Side-chain swaps in an antibody against the HlyB peptidase domain

The target is the peptidase C39 domain of the Escherichia coli alpha-hemolysin translocation ATP-binding protein HlyB: SCHKIDYGLYALEILAQYHNVSVNPEEIKHRFDTDGTGLGLTSWLLAAKSLELKVKQVKKTIDRLNFIFLPALVWREDGRHFILTKISKEVNRYLIFDLEQRNPRVLEQSEFEALYQGHIILI

The starting binder is an antibody Fv: VH: QVQLVQSGAEVKKPGASVKVSCKASGYTFTEYFMHWVRQAPGQGLEWMGRIYPKSGDTKYAPRLQDRVTMTRDTSTSTVYMELSSLRSEDTAVYYCARNERRRGMDYWGQGTTVTVSS VL: DVVMTQSPLSLPVTLGQPASISCKSSQSDVYRLFFTNLHWFQQRPGQSPRRLIYKVDNRASGVPDRFSGSGSGTDFTLKISRVEAEDVGVYYCMQMWGGSATFGQGTRLEIK

In silico complex, binder last:
Amino acid sequence: SCHKIDYGLYALEILAQYHNVSVNPEEIKHRFDTDGTGLGLTSWLLAAKSLELKVKQVKKTIDRLNFIFLPALVWREDGRHFILTKISKEVNRYLIFDLEQRNPRVLEQSEFEALYQGHIILI
Amino acid sequence: QVQLVQSGAEVKKPGASVKVSCKASGYTFTEYFMHWVRQAPGQGLEWMGRIYPKSGDTKYAPRLQDRVTMTRDTSTSTVYMELSSLRSEDTAVYYCARNERRRGMDYWGQGTTVTVSS
Amino acid sequence: DVVMTQSPLSLPVTLGQPASISCKSSQSDVYRLFFTNLHWFQQRPGQSPRRLIYKVDNRASGVPDRFSGSGSGTDFTLKISRVEAEDVGVYYCMQMWGGSATFGQGTRLEIK
Repeated sequence: SCHKIDYGLYALEILAQYHNVSVNPEEIKHRFDTDGTGLGLTSWLLAAKSLELKVKQVKKTIDRLNFIFLPALVWREDGRHFILTKISKEVNRYLIFDLEQRNPRVLEQSEFEALYQGHIILI
Repeated sequence: QVQLVQSGAEVKKPGASVKVSCKASGYTFTEYFMHWVRQAPGQGLEWMGRIYPKSGDTKYAPRLQDRVTMTRDTSTSTVYMELSSLRSEDTAVYYCARNERRRGMDYWGQGTTVTVSS
Repeated sequence: DVVMTQSPLSLPVTLGQPASISCKSSQSDVYRLFFTNLHWFQQRPGQSPRRLIYKVDNRASGVPDRFSGSGSGTDFTLKISRVEAEDVGVYYCMQMWGGSATFGQGTRLEIK
């Protein structure tokens, strides 16, 4: 398939609206995805800031994720990002919104470790 | 101390317009969304819309979007709500309310009574 | 359009007894249901509304610990563990999304 889904743009749409901001995804794509390959990290941050969202990309080990505000965007090098919404550390479970399946999922510790690459965007 | 102080009561005839002001103090005016919410006598709360003072960006309830206009003046830290083509059903107390990011409306004005009668 | 439906609309309660108010959302979008911005407000007679609970279950500053919120998806509950005379008033839930907000129709709490 030659078609690529921009999960970063989809995440921005969801997170902005959660923060009480209206989003026009076509306008964002036009302004910030000029080569049509999807939003990279820099372009994503610029797009979020253009919507007056207060965003910060950080590197965090998994044990440090219990201390951040959620929901947050887990950034992956392959573009298959997902939104982390809750951590239940008593049972080592991670509630995410799967951007690909468009559904919530509960991940076990080993599953989360396999997907998490250390980069997360706070919003 | 955060305060939202609204303009005084208004009496209007059907077909007229009303403009209610809400002056904010005690915080950085441009950093917080401001909502307008009204309440007809004996009835519940109705969200009318909101404005982001930094940009002037607005969003209105679909039922009111043809008649409501919200503006702001950042030099006086004041938001305004104008409702046109008034009807008796617009008789209500009108509130401004500050939005605390993701936590809803944390501070409310004292309310402005608008009476529309023929 | 999203509709927030509260029950009961009228709630007479004996002083010192618990009270419970239900709020249901008509929202059907999976992600809006998952990322809930649901808040509760109290309006005492003759006063402006005040925030009680934000984001489902977080008590606002200055709100007594007898107030608590719970729920998920479309179904939410406000509880008062022991009703006091000062709790008389109307209680509203409100859901926010994409810059819009919707209030429930309100629940009038009275002492019987």

Numbering runs sequentially along each chain. Binder residues carry a VH or VL label, and unlabelled residues belong to the target. All structures and effects on binding here are computed predictions, not measurements.

The site centres on a helix bearing Ile14, Gln17, Tyr18 and His19, and the following loop from Asn20 to Ser22. The third binding loops of VH and VL meet this stretch. The first VL loop covers a largely hydrophobic patch running from the helix to Thr85, Leu95 and Phe97, while the second VH loop reaches Glu52. Each mutant is compared with the parent, the best design so far.

With VL p.Tyr31Val installed, the antibody is predicted to be a far superior binder. Valine lies against Ile14 and Phe97 just as tyrosine does, so the contacts alone don't explain the gain. A compact, nonpolar side chain may simply fit this greasy spot better. This mutant becomes the parent.

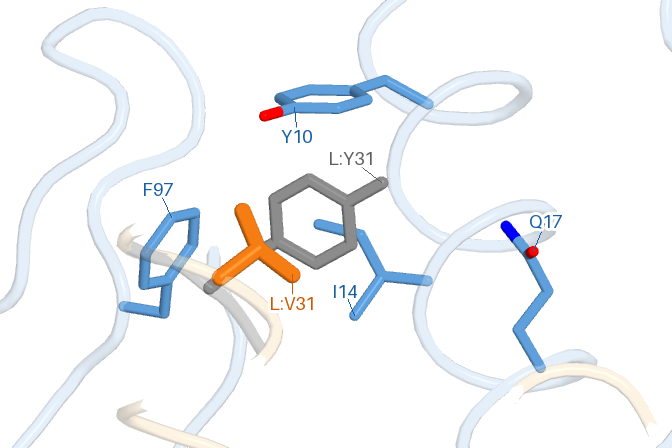
VL p.Tyr31Val beside Ile14 and Phe97, with the old side chain in gray, the new one in orange and target residues in blue. Dashes in these pictures mark polar contacts in a single prediction; the description keeps to bonds found in a majority of the models.

Here VL p.Gly98Leu is examined, and predicted binding is greatly diminished. The glycine's backbone hydrogen-bonds to the backbone of Gln17, a close approach that may leave no room for leucine. The mutant cannot be placed reliably on the target, so its contacts are unknown.

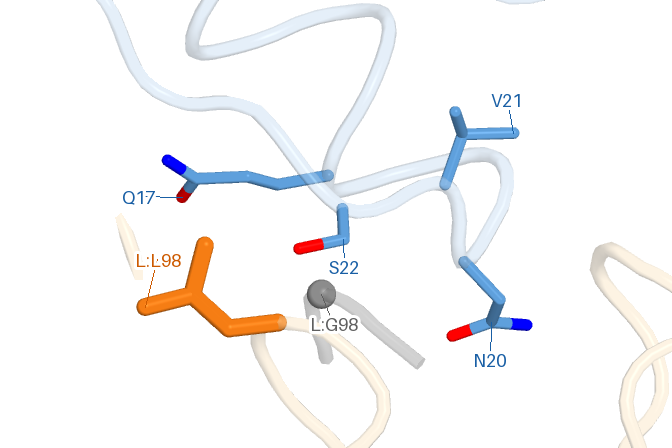
VL p.Gly98Leu with Gln17, Asn20, Val21 and Ser22.

VL p.Phe35Leu pushes modelled binding downward. The phenylalanine ring touches Ile14, Tyr18, Pro71, Ile83, Thr85 and Phe97, whereas leucine reaches only Tyr18 and probably leaves the hollow underfilled. The salt bridge from VH Lys54 to Glu52 also disappears.

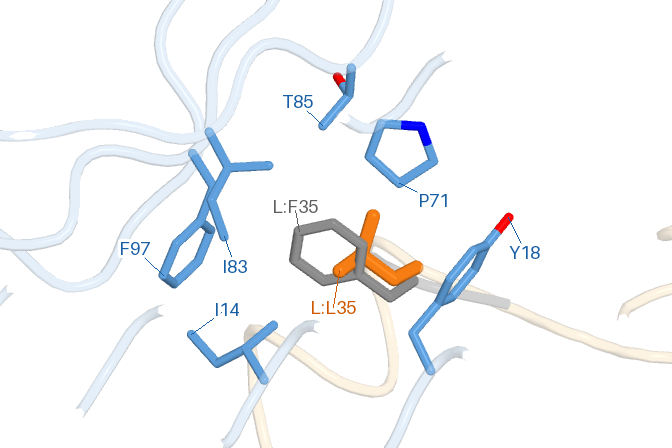
VL p.Phe35Leu among Ile14, Tyr18, Pro71, Ile83, Thr85 and Phe97.

With VH p.Arg102Tyr in place, the binder is expected to be about equivalent, and the parent stays. Both side chains rest against Tyr18 and His19, which suggests that this contact does not need a positive charge.

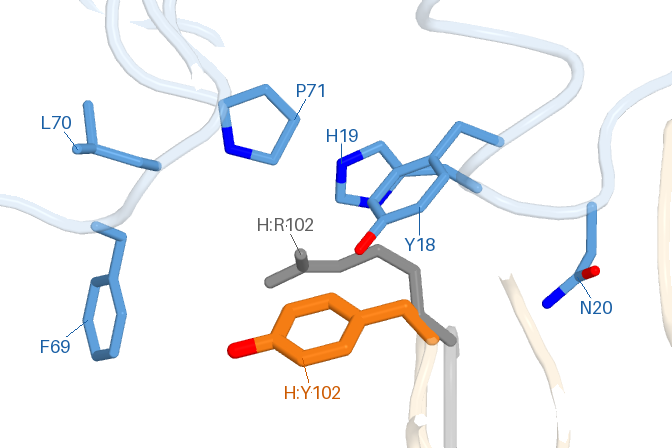
VH p.Arg102Tyr near Tyr18 and His19.

Next comes VL p.Phe35Leu + VL p.Asn37Gln, which sharply diminishes computed binding. Leucine meets only Tyr18 and Thr85, and glutamine stays against Tyr18 but loses asparagine's hydrogen bond to its backbone. The pair fares worse than the leucine alone, so the longer amide appears to add its own cost.

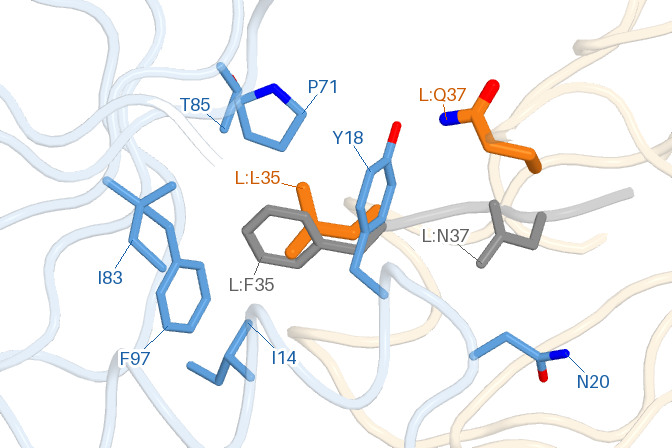
VL p.Phe35Leu + VL p.Asn37Gln with Tyr18, Asn20, Thr85 and Phe97.

VH p.Arg102Pro + VL p.Phe35Leu nudges predicted binding slightly upward. Proline keeps arginine's contacts with Tyr18 and His19, while leucine retains Tyr18, Pro71 and Thr85. New hydrogen bonds join VH Tyr52 to Glu52 and VH Asn99 to Asn20. Since leucine alone hurts this same parent, proline seems to more than compensate, perhaps by stiffening its loop. Both swaps enter the parent.

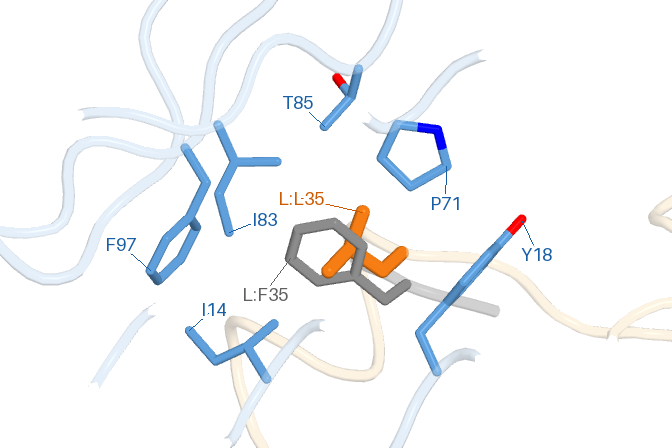
VL p.Phe35Leu, one of the two swaps, with Tyr18, Pro71 and Thr85.

With VL p.Met96Ala, the prediction is a roughly equivalent binder. Alanine gives up nearly all of methionine's contact with Asn20, but the neighbouring VL backbone gains hydrogen bonds to that residue, possibly offsetting the loss. The parent keeps methionine.

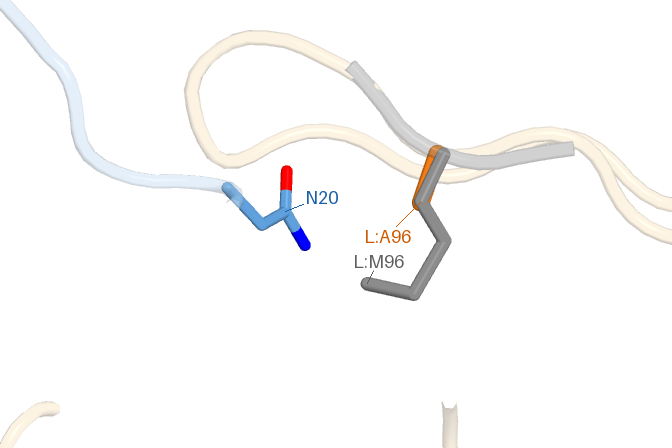
VL p.Met96Ala beside Asn20.

Now VL p.Asn37Gln is examined alone, and modelled binding is diminished. This time glutamine keeps the hydrogen bond to the Tyr18 backbone, leans on that residue and also bonds to Asn20. These added contacts don't explain the decline, though the longer side chain may be awkward to accommodate.

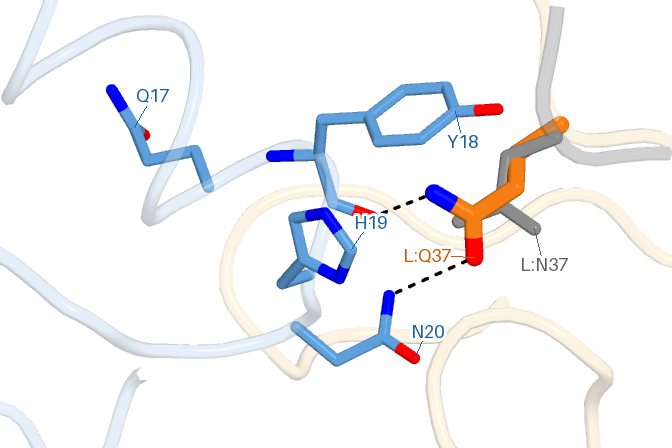
VL p.Asn37Gln with Gln17, Tyr18, His19 and Asn20.

Basically, VH p.Asn99Val moves predicted binding nowhere, and it is not kept. Valine cannot make asparagine's side-chain hydrogen bond to Asn20 and only grazes it. VL Asn37 picks up a bond to Asn20 instead, which may cover the loss.

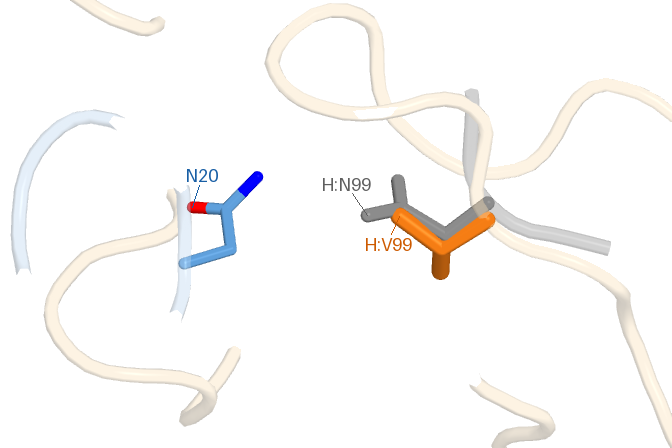
VH p.Asn99Val beside Asn20.

With VH p.Arg101Asn installed, the antibody is expected to be an inferior binder. Arginine lies along His19 and Asn20 and reaches out to hydrogen-bond with the Glu52 backbone. Asparagine bonds locally, to Asn20 and the His19 backbone, but falls short of Glu52, and VH Tyr52 loses its bond there too. Reach seems to matter at this position.

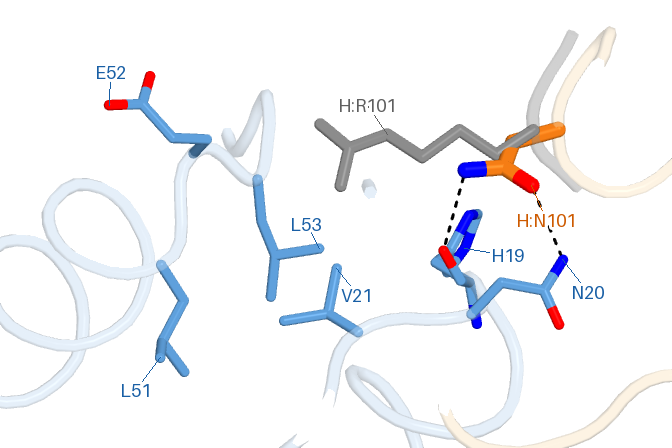
VH p.Arg101Asn with His19, Asn20 and Glu52.

The next mutant carries VH p.Pro102Asn, and computed binding is diminished. Asparagine still touches Tyr18 and His19, but VH Phe33 leaves Val21, and the hydrogen bonds from VH Tyr52 and VH Asn99 vanish. This fits the idea that proline helps by shaping the loop and positioning other residues.

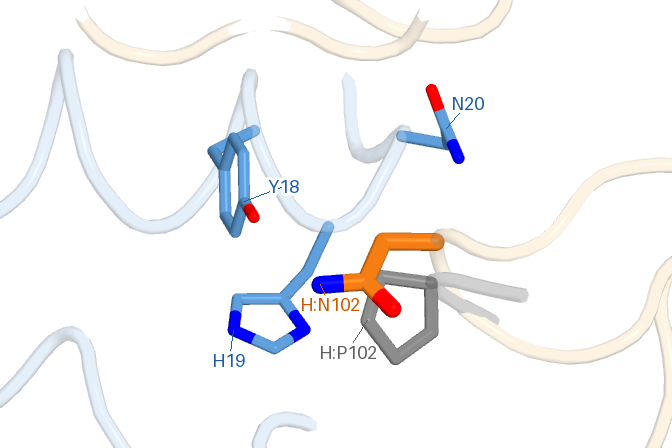
VH p.Pro102Asn with Tyr18, His19 and Asn20.

VL p.Asn37Pro pushes predicted binding upward. The hydrogen bond to the Tyr18 backbone gives way to proline's ring nestling against that residue, while VL Leu35 withdraws from Tyr18 and Pro71. A compact, rigid residue may suit this spot better than either amide. The swap joins the parent.

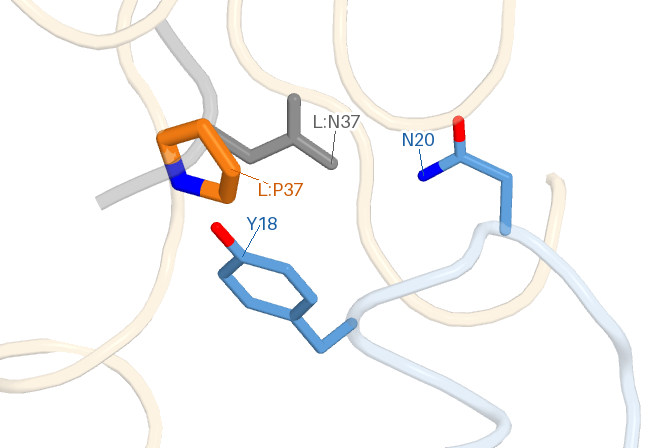
VL p.Asn37Pro beside Tyr18 and Asn20.

With VL p.Met96Leu + VL p.Gly99Thr, the binder is modelled as about equivalent. Leucine preserves the contact with Asn20 and adds a hydrogen bond through its backbone. Threonine meets Ser22, where glycine only brushes Asn20 and Val21. Lost VH hydrogen bonds to Ser22 and Glu52 may cancel these gains, and neither swap is kept.

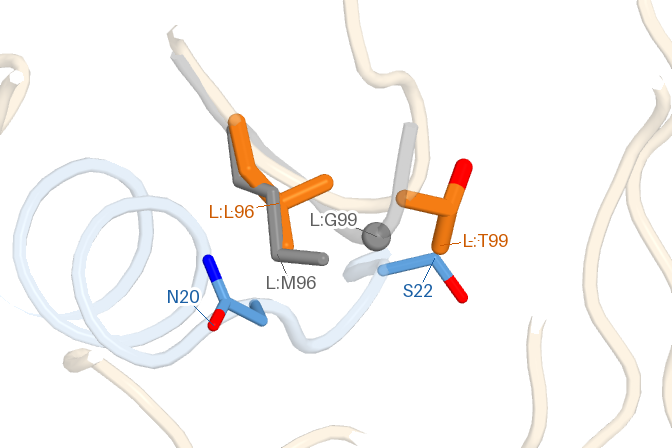
VL p.Met96Leu + VL p.Gly99Thr with Asn20 and Ser22.

Here VL p.Phe34Leu is examined, and predicted binding is essentially unaffected. Leucine loses Ile96 but still covers Thr85, Leu95, Phe97 and Pro104, so hydrophobic bulk seems sufficient without a ring. The parent retains phenylalanine.

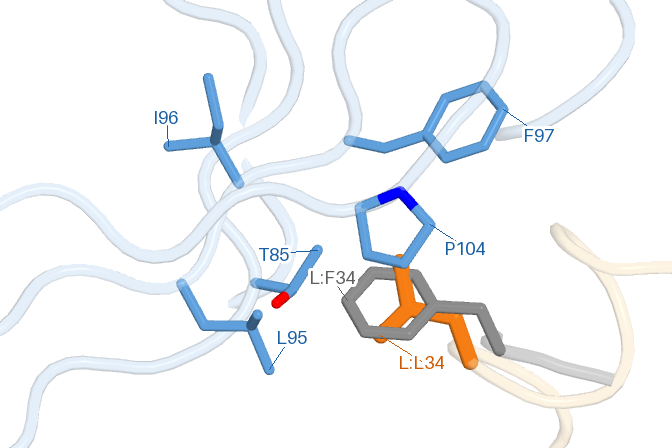
VL p.Phe34Leu with Thr85, Leu95, Ile96, Phe97 and Pro104.

VL p.Gly98His drives computed binding steeply downward. Like glycine, histidine bonds through its backbone to Gln17 and Ser22, and it adds side-chain contacts with Gln17. However, VH Phe33 loses Val21, and VH Arg50 and VH Asn99 lose their bonds to Ser22 and Asn20. Taken with the leucine result, this suggests that bulk here disturbs how the antibody sits.

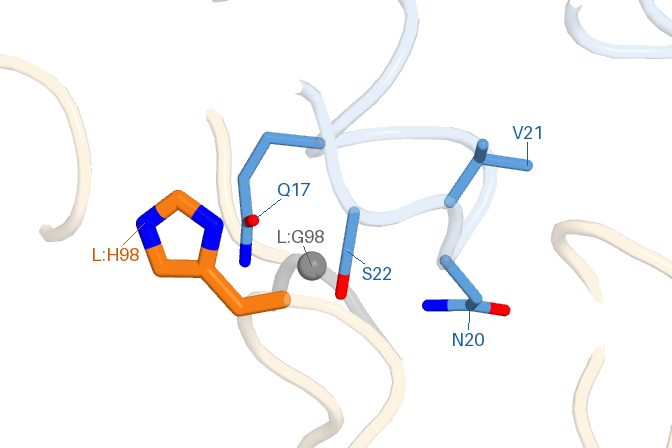
VL p.Gly98His with Gln17, Asn20, Val21 and Ser22.

The best design of the series carries VH p.Arg102Pro + VL p.Tyr31Val + VL p.Phe35Leu + VL p.Asn37Pro. Its interface is confidently modelled, and it is predicted to bind far better than the start: VH: QVQLVQSGAEVKKPGASVKVSCKASGYTFTEYFMHWVRQAPGQGLEWMGRIYPKSGDTKYAPRLQDRVTMTRDTSTSTVYMELSSLRSEDTAVYYCARNERPRGMDYWGQGTTVTVSS VL: DVVMTQSPLSLPVTLGQPASISCKSSQSDVVRLFLTPLHWFQQRPGQSPRRLIYKVDNRASGVPDRFSGSGSGTDFTLKISRVEAEDVGVYYCMQMWGGSATFGQGTRLEIK

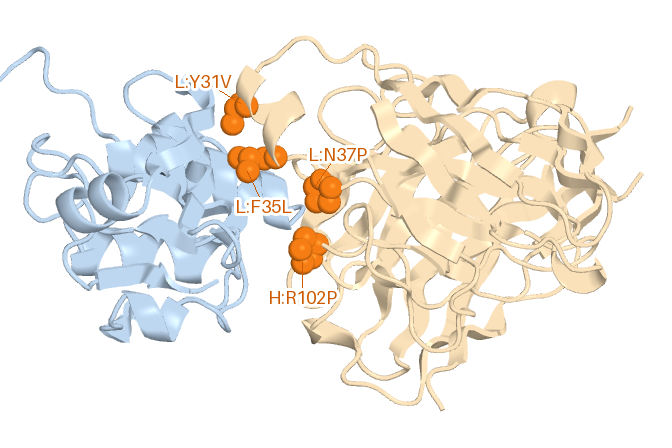
The whole final complex, with the target in pale blue, the binder in pale orange and the side chains that differ from the start as orange spheres.

On this target's hydrophobic patch, the predictions favor a compact valine at VL 31 against Ile14 and Phe97, and either phenylalanine or leucine at VL 34. Around Tyr18 they favor prolines at VL 37 and VH 102. Leucine at VL 35 is carried along with the VH proline, but phenylalanine does better in the only direct comparison.

They also favor glycine at VL 98, whose backbone meets Gln17 and Ser22, and a long arginine at VH 101 spanning from His19 to Glu52. VL Trp97 on the helix and VH Tyr52 and VH Lys54 at Glu52 also form part of the interface, though no mutant tests them. VL 96, VL 99 and VH 99 tolerate the swaps tried. The things to avoid are tyrosine at VL 31, glutamine at VL 37, asparagine at VH 101 or VH 102, and especially a bulky side chain at VL 98.